# Mutating a nanobody against an archaeal ribonuclease P protein

The target is ribonuclease P protein component 1, from Archaea.

Target sequence: MTADILRHELIGLEIEVVTSPNSSLVGIKGKIIDETRNTLRIQGRGKVLTIMKNAIVFRASIGGRIVEIDGSSIMGRPEDRIKK

Starting nanobody, numbered sequentially along the chain: QVQLVESGGGLVQAGGSLRLSCVVSGSIDGSYMLGWYRQAPGKQRELVAAIYSTGQTDYVDSVKGRFTISKDNAKKTVYLQMNSLKPEDTADYFCNLEILDDTAPDVWGQGTQVTVSS

Predicted structure:
């Protein structure tokens, strides 16, 4: 699961931003509904937010475990990441 | 309501520089992110740089060290200084305002074209 996070489809995960150099992002919660090369699109409370992957460390539940993911480790197109 | 108008695009040779401006009209309440996106022909629009209401900034790796986003609150203007331009930076550049509360819609500008020739 840990090495597998880089190969895991992120869409559908419920997440919370736990660390960011940009304090306005800390505490944002929602479901990942889309992923691009450099961004995640997060469905929050009534709107979709676009957040740079490398701007956050976020918490997600994967396989019944809570993991922290450094968004910089998932930069790049999801299809390229998942193939590896 | 809030409107965004971009300017400063043009044709420039590789290695050159451009400064894009995004003038914000209207009032912004609350926390926000103002981002520069780019879209090359046939590609998805991508966020490349962001500045937050706090003044903090973020960049994607491909532009770090070359692009600088900044804001002038008195002029209600956000800038993107683009140095060491490469042909792969060729795109339409858009500014976007994302209000970080749950109810406010995003605002987009109309875009400004940047063409970098080799």
């Amino acid at each position: 699961m840990t090495a597998d996070i880089l190969r895991h489809e992120l869409i559908g995960l419920e997440i919370e931003v736990v660390t960011s150099p940009n304090s306005s992002l800390v505490g944002i919660k929602g479901k990942i509904i889309d992923e691009t090369r450099n961004t995640l699109r997060i469905q929050g409370r009534g709107k979709v937010l676009t957040i740079m992957k490398n701007a956050i460390v976020f918490r997600a539940s994967i396989g019944g475990r809570i993991v922290e993911i450094d968004g910089s480790s998932i930069m790049g197109r999801p299809e390229d990441r998942i193939k590896k | 309501q809030v409107q965004l108008v971009e300017s400063g695009g043009g044709l420039v040779q590789a290695g050159g520089s451009l400064r894009l401006s995004c003038v914000v009209s209207g009032s912004i309440d609350g926390s926000y992110m103002l981002g520069w996106y780019r879209q090359a022909p046939g590609k998805q629009r991508e966020l490349v740089a962001a500045i937050y209401s706090t003044g903090q900034t973020d960049y994607v790796d491909s532009v770090k060290g070359r692009f600088t986003i900044s804001k002038d609150n008195a002029k209600k203007t956000v800038y993107l200084q683009m140095n060491s331009l490469k042909p792969e930076d060729t795109a339409d550049y858009f500014c976007n305002l994302e209000i970080l509360d749950d109810t406010a819609p995003d605002v987009w500008g109309q875009g400004t074209q940047v063409t970098v020739s080799s």

Nothing here is measured in the lab: all structures and effects on binding are computed predictions.

## 1. S53T/I99D

With S53T/I99D in place, the binder is predicted to match the starting design, which remains the reference. Ser53, in CDR2, only grazes target Ser24, and threonine makes no lasting contact. In CDR3, Ile99 hydrogen-bonds to target Lys47 through its backbone, and Asp99 does the same. A backbone bond can survive a very different side chain, which may explain the tolerance.

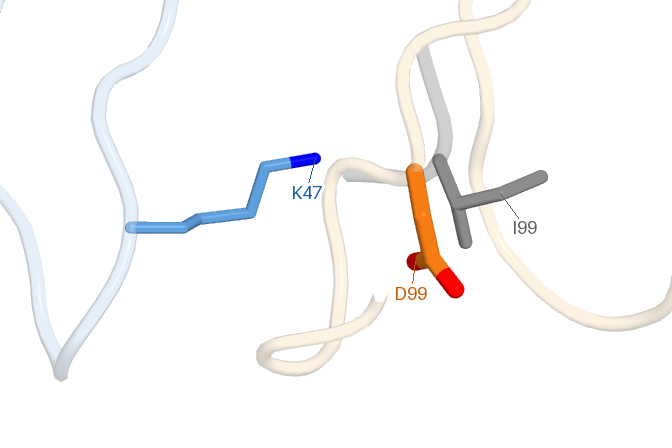
I99D beside target Lys47, with the old side chain gray, the new one orange and target residues blue. These views use one predicted model apiece and draw its polar contacts as dashes; the discussion ignores those that don't recur across predictions.

## 2. Q56F

Following Q56F, the complex is predicted to be less stable, so the reference stands. Gln56, in CDR2, hydrogen-bonds to the backbone of target Pro21 and Ser23 and rests against Asn22. The variant has no reliable pose, but a phenyl ring cannot make those bonds, a likely cause of the drop.

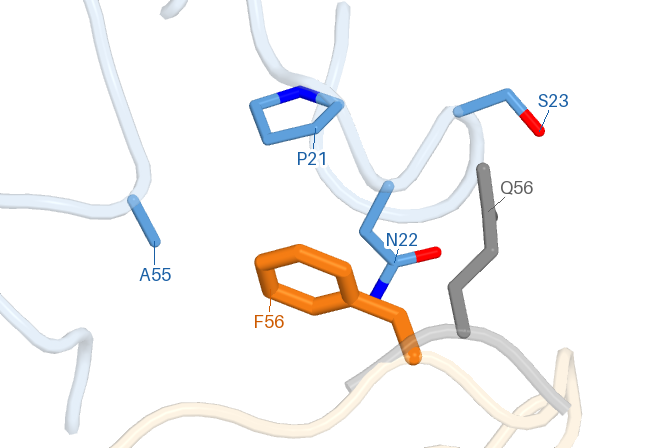
Q56F with target Pro21, Asn22, Ser23 and Ala55.

## 3. D58I/T103W

At first look, D58I/T103W seems to hurt predicted binding badly, and it is dropped. Asp58, in CDR2, hydrogen-bonds to target Asn22 and touches Ala55, while Thr103, in CDR3, just brushes target Lys47. Isoleucine removes a polar group and tryptophan adds bulk. Either could be responsible, and the modelled pose is too uncertain to inspect.

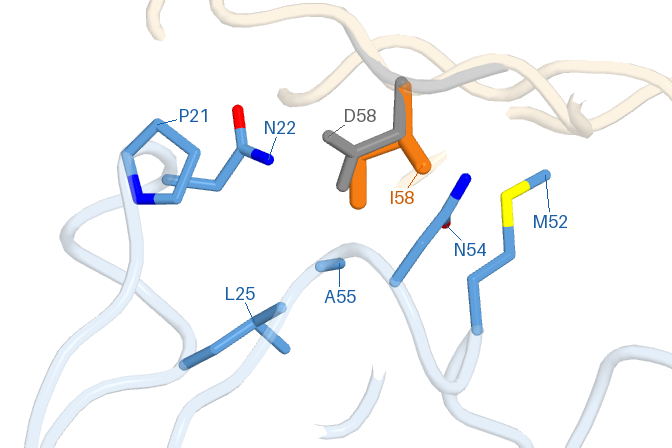
D58I overlaid on the reference pose, near target Asn22, Met52, Asn54 and Ala55.

## 4. T54L/D101F

With T54L/D101F, the binder is expected to fall far short of the reference, which is kept. Thr54, in CDR2, lies at the edge of target Ser23 and Ser24, and Asp101, in CDR3, has no persistent contact. Both become larger and hydrophobic, and the variant cannot be placed with confidence. Such sparse original contacts do not explain the loss.

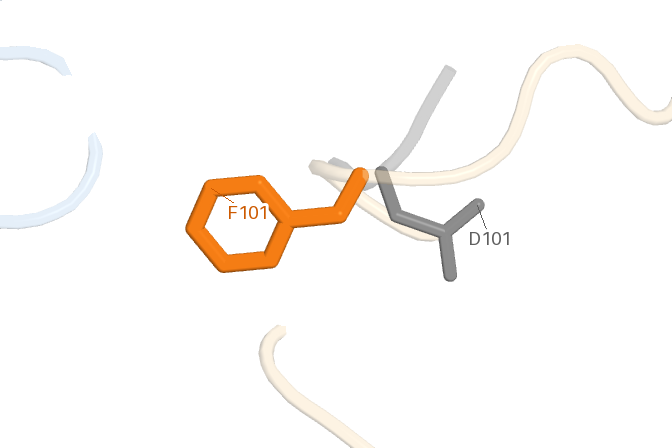
D101F overlaid on the reference pose, with no target residue close enough to draw.

## 5. Y52F

After Y52F, the modelled complex is much less stable, and tyrosine stays. Tyr52, in CDR2, lies against target Asn22 and Leu25. Phenylalanine keeps the ring and lacks only the hydroxyl, yet no dependable pose emerges. The hydroxyl has no identified bond to the target, so the contacts leave the size of this effect unexplained.

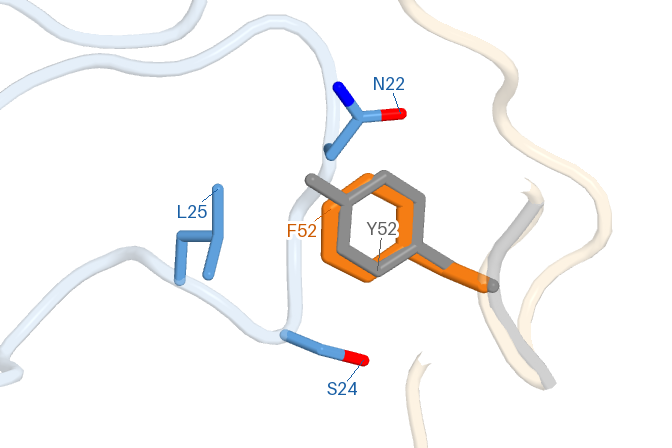
Y52F overlaid on the reference pose, with target Asn22, Ser24 and Leu25.

## 6. Q56R/D58H

Q56R/D58H seems to hurt predicted binding and is set aside. It replaces the binder's Gln56, which bonds to the target backbone at Pro21 and Ser23, and Asp58, which bonds to target Asn22. Both replacements are polar but larger, and may not suit the spacing of those partners. The pose is uncertain, and the effects cannot be separated.

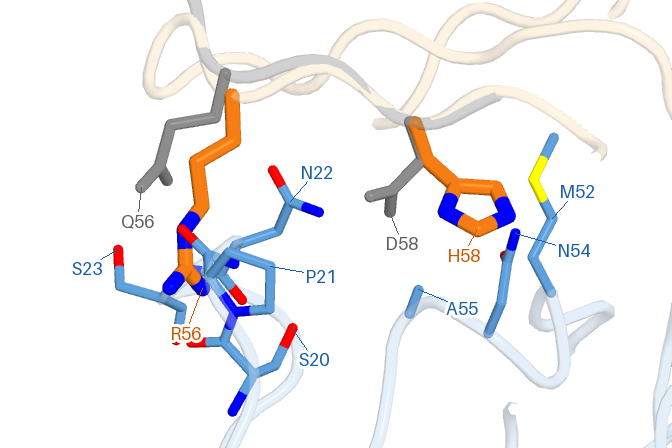
Q56R/D58H overlaid on the reference pose, near target Pro21, Asn22, Ser23 and Asn54.

## 7. T57S

With T57S in place, the binder is predicted to outbind the reference, and this variant becomes the new reference. The CDR2 residue only skims target Asn22, before and after, so the contacts do not account for the gain. Removing threonine's methyl branch may let the loop settle more comfortably.

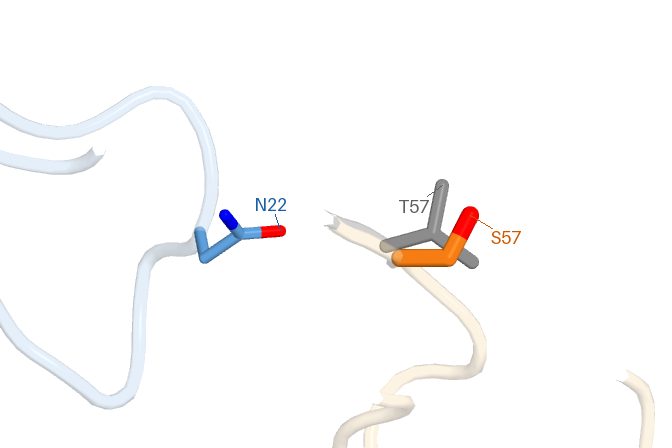
T57S beside target Asn22.

## 8. T54I

Following T54I, the computed complex is far less stable, so Thr54 is retained. This binder residue makes only glancing contact with target Ser23 and Ser24, and the variant has no trustworthy pose. Unlike variant 4, this one isolates the position. A larger, nonpolar side chain may sit poorly next to the target's serine hydroxyls.

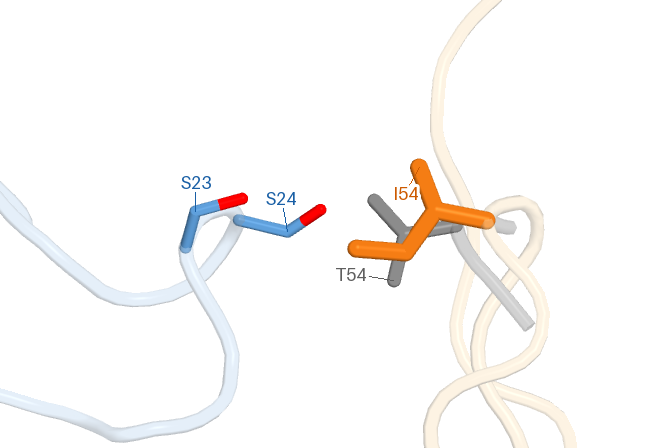
T54I overlaid on the reference pose, with target Ser23 and Ser24.

## 9. L100V

On a quick reading, L100V sharply weakens predicted binding, and it is discarded. Leu100, in CDR3, nestles against Leu25 in a target helix. Valine is also hydrophobic but is shorter and branches nearer the backbone. It may fail to reach this surface, although the pose is too doubtful to confirm that.

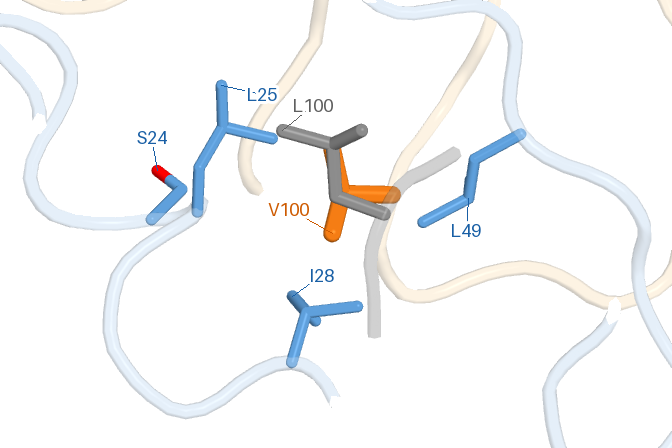
L100V with target Ser24, Leu25, Ile28 and Leu49.

## 10. S57D/E98R

With S57D/E98R, the binder is expected to trail the reference by a wide margin, and neither mutation is kept. Binder Ser57, at the fringe of target Asn22, gains a charge. Glu98, in CDR3, lies along a target strand at Leu49 and Thr50 and hydrogen-bonds to the Thr50 backbone. Arginine would bring positive charge near target Lys47, which could be unfavorable, but there is no clear pose and either mutation could contribute.

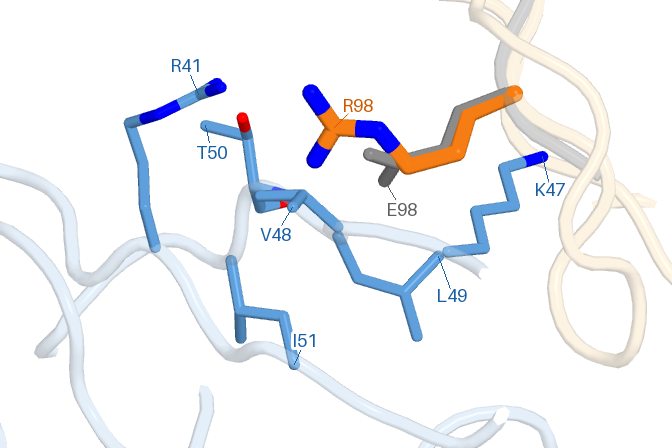
E98R overlaid on the reference pose, near target Arg41, Lys47, Leu49 and Thr50.

## 11. Y52F/E98V

After Y52F/E98V, the complex is predicted to be much less stable, leaving the reference unchanged. The mutations alter the binder's contacts with target Asn22 and Leu25 (Tyr52) and with Leu49 and Thr50 (Glu98), and the pose becomes unreliable. Y52F alone already causes a large predicted loss, so this says little about valine at 98.

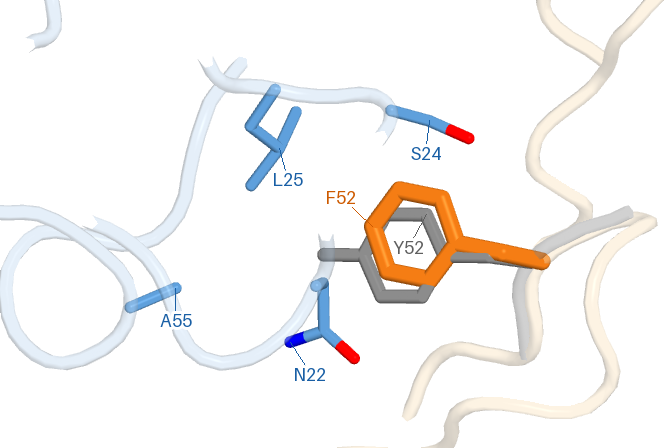
Y52F overlaid on the reference pose, with target Asn22, Ser24, Leu25 and Ala55.

## 12. Y59F/E98P

Y59F/E98P seems to hurt predicted binding severely and is not carried forward. Tyr59, in CDR2, bonds to target Asn54 through its backbone, which phenylalanine could also do in principle. Proline at binder position 98 restricts the backbone and lacks glutamate's reach along target Leu49 and Thr50. That makes it a plausible cause, though it is not tested alone and no convincing pose is found.

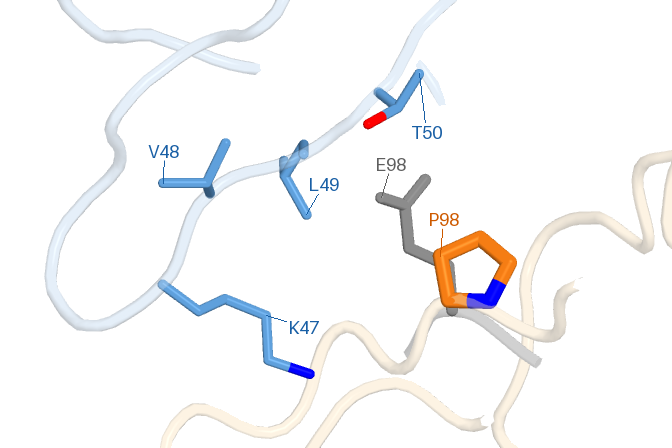
E98P with target Lys47, Val48, Leu49 and Thr50.

## 13. S31K/D58N

With S31K/D58N in place, the binder is predicted to outbind the reference by a large margin, and it takes over that role. In CDR1, Ser31 only grazes target Ser24, whereas the longer Lys31 settles against it. Binder Asp58 bonds to target Asn22 and touches Met52. Asn58 keeps the Met52 contact, adds Ala55 and bonds to Asn54 instead.

Asparagine is about the size of aspartate, but its neutral amide can donate as well as accept hydrogen bonds, which may suit this uncharged patch. The gain belongs to the pair, since neither mutation is isolated.

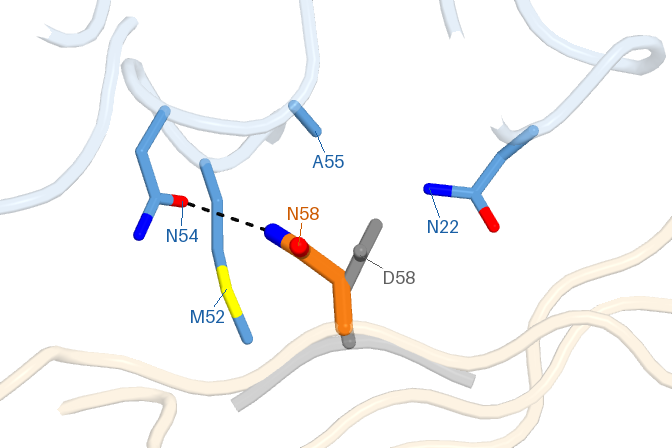
D58N with target Asn22, Met52, Asn54 and Ala55.

## 14. M33Q/E98M

Following M33Q/E98M, the modelled complex is more stable, and this variant becomes the reference. In CDR1, Met33 scarcely meets target Thr50, while Gln33 hydrogen-bonds to its backbone. Binder position 98 gives up its own bond to that backbone, and Met98 lies against target Leu49 and Thr50.

The mutations look complementary: glutamine takes over the polar role, while methionine offers a flexible, nonpolar surface to the strand. Elsewhere, binder Leu100 picks up contact with target Leu25, and Asp102 forms a salt bridge with target Lys47. These shifts may also contribute.

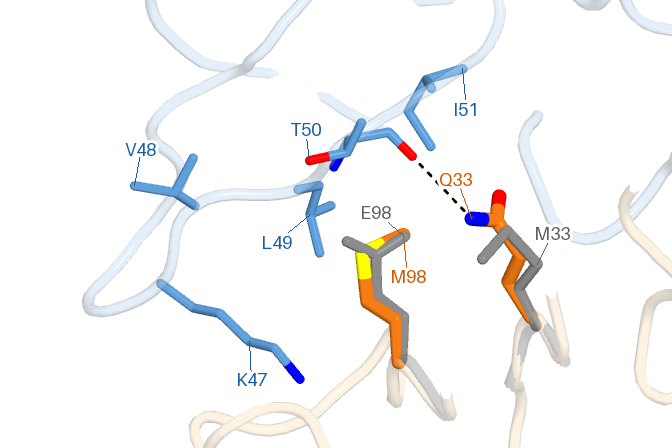
M33Q/E98M along the target strand from Lys47 to Ile51.

## 15. S53R

S53R seems neutral for predicted binding, so the reference holds. Binder Ser53 just brushes target Ser24, and arginine finds no stable partner. As with threonine in variant 1, this position appears to contribute little. The salt bridge from binder Asp106 to target Lys47 also disappears, without evident cost.

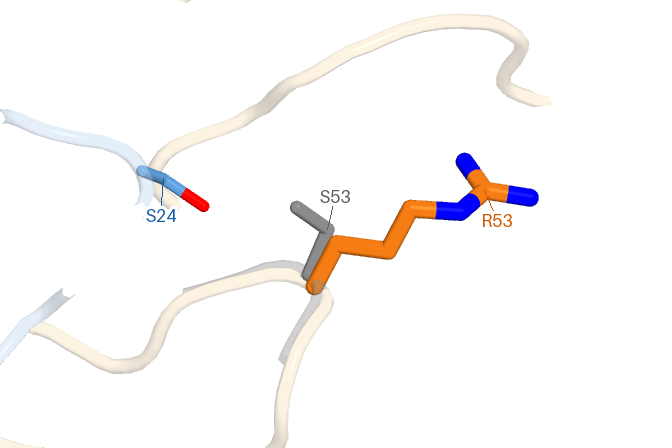
S53R beside target Ser24.

## 16. L100Y/D102T

With L100Y/D102T, the binder is expected to perform about as well as the reference, which stays in place. Binder Leu100 touches target Ser24 and Leu25. Tyr100 keeps those contacts, extends to Ile28 and Leu49, and hydrogen-bonds to Asn22 and Ser24. Meanwhile, binder Thr102 hardly reaches target Lys47, giving up the Asp102 salt bridge.

A gain and a loss may cancel, or both may matter little. Taken with L100V, this suggests that position 100 tolerates growth better than shortening.

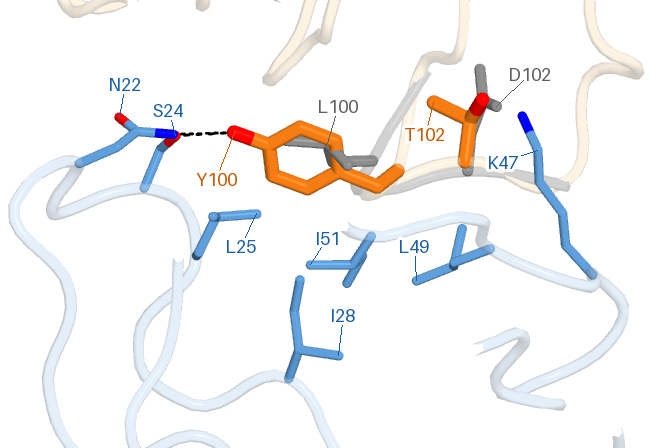
L100Y/D102T with target Asn22, Ser24, Leu25, Ile28, Lys47 and Leu49.

## 17. Q33Y/T54S

After Q33Y/T54S, the computed complex is far less stable, and both mutations are dropped. Binder Tyr33 still bonds to the backbone of target Thr50, as Gln33 does. Binder Ser54 remains marginal near target Ser23 and Ser24, now also skimming Asn22. The Asp102 salt bridge to target Lys47 is lost, but variant 16 lacks it too and holds level, so the contacts do not readily explain the drop.

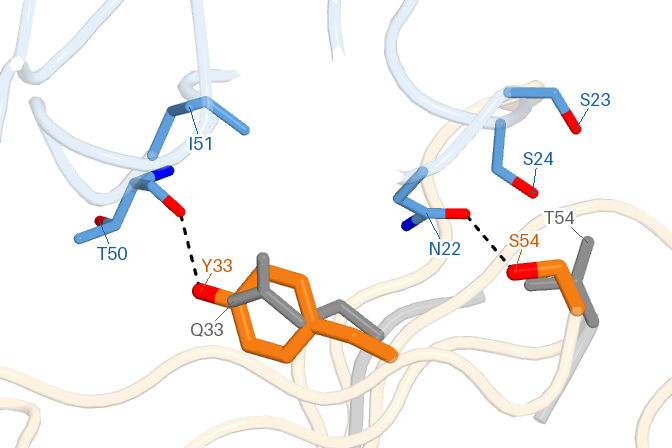
Q33Y/T54S with target Asn22, Ser23, Ser24, Thr50 and Ile51.

## 18. N58L/Y59F

At first look, N58L/Y59F greatly weakens predicted binding, and the reference is retained. Binder Leu58 preserves the packing against target Met52 and Ala55 but cannot reproduce asparagine's bond to Asn54. Binder Phe59 keeps its backbone bond to Asn54, while Asp102 again loses target Lys47. The missing amide is a reasonable suspect, although Y59F also appears in the poorly performing variant 12 and cannot be cleared.

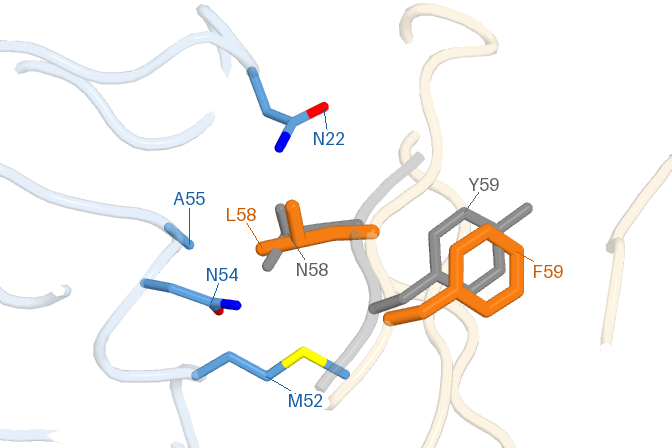
N58L/Y59F with target Asn22, Met52, Asn54 and Ala55.

## 19. Y52V

With Y52V in place, the binder is predicted to underperform the reference, so Tyr52 remains. Valine still meets target Asn22 and Leu25 and adds Ser24. Binder Ser53 now hydrogen-bonds to target Ser24, and binder Thr54 to Ser23 and Ser24, while the Asp102 salt bridge to target Lys47 disappears.

New bonds evidently do not guarantee a better prediction. Since phenylalanine also fares poorly here, a hydrophobic side chain alone seems insufficient to replace tyrosine.

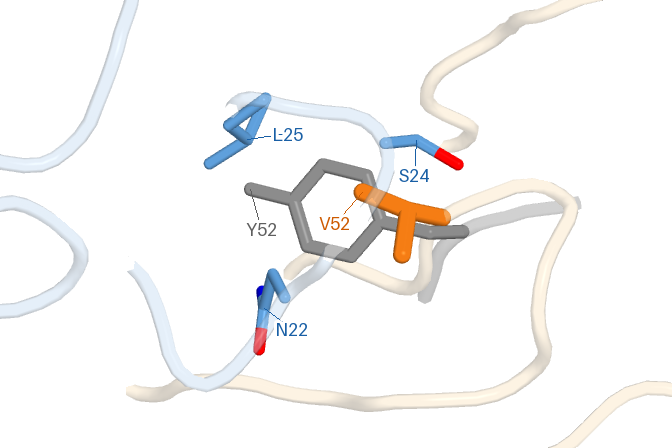
Y52V with target Asn22, Ser24 and Leu25.

## The final design and what the target favors

The best design is variant 14, which carries S31K/M33Q/T57S/D58N/E98M. It is predicted to bind far better than the starting nanobody, and its interface is modelled with confidence.

Final sequence: QVQLVESGGGLVQAGGSLRLSCVVSGSIDGKYQLGWYRQAPGKQRELVAAIYSTGQSNYVDSVKGRFTISKDNAKKTVYLQMNSLKPEDTADYFCNLMILDDTAPDVWGQGTQVTVSS

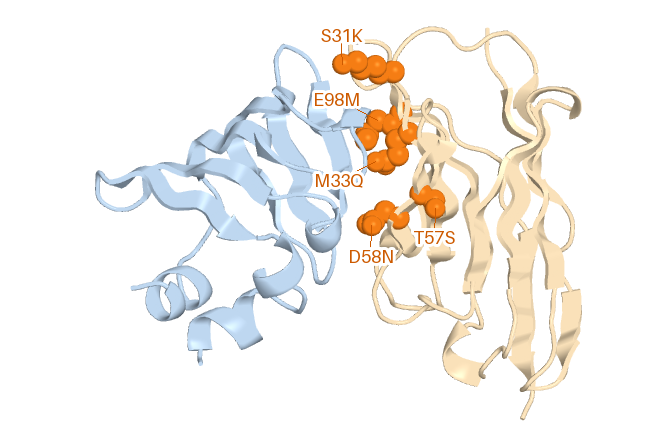
The final complex, with the target pale blue, the binder pale orange and the side chains that differ from the start as orange spheres.

Around target Pro21 to Leu25, the predictions favor binder Tyr52 for packing, Gln56 for hydrogen bonds to the target backbone, a small serine at 57, and a side chain at 100 with at least leucine's reach. At target Met52, Asn54 and Ala55, they favor a compact, neutral amide at 58, found together with Lys31 against target Ser24. The backbone of binder Tyr59 also holds Asn54, and the untested framework residues Leu47 and Val60 cover Met52.

Along target Lys47 to Thr50, the favored pairing is a hydrogen-bonding Gln33 with a flexible, nonpolar Met98. The binder's backbone at 99 and 104 engages Lys47, as do the acidic Asp102 and Asp106, though neither salt bridge appears essential. Position 53 tolerates varied side chains.

The predictions argue against replacing binder Tyr52 with phenylalanine or valine, Gln56 with phenylalanine, Thr54 with a larger hydrophobe, or Leu100 with valine. Hydrophobes at 58 and arginine, valine or proline at 98 also accompany large predicted losses, but only in paired mutations, so those warnings are less certain.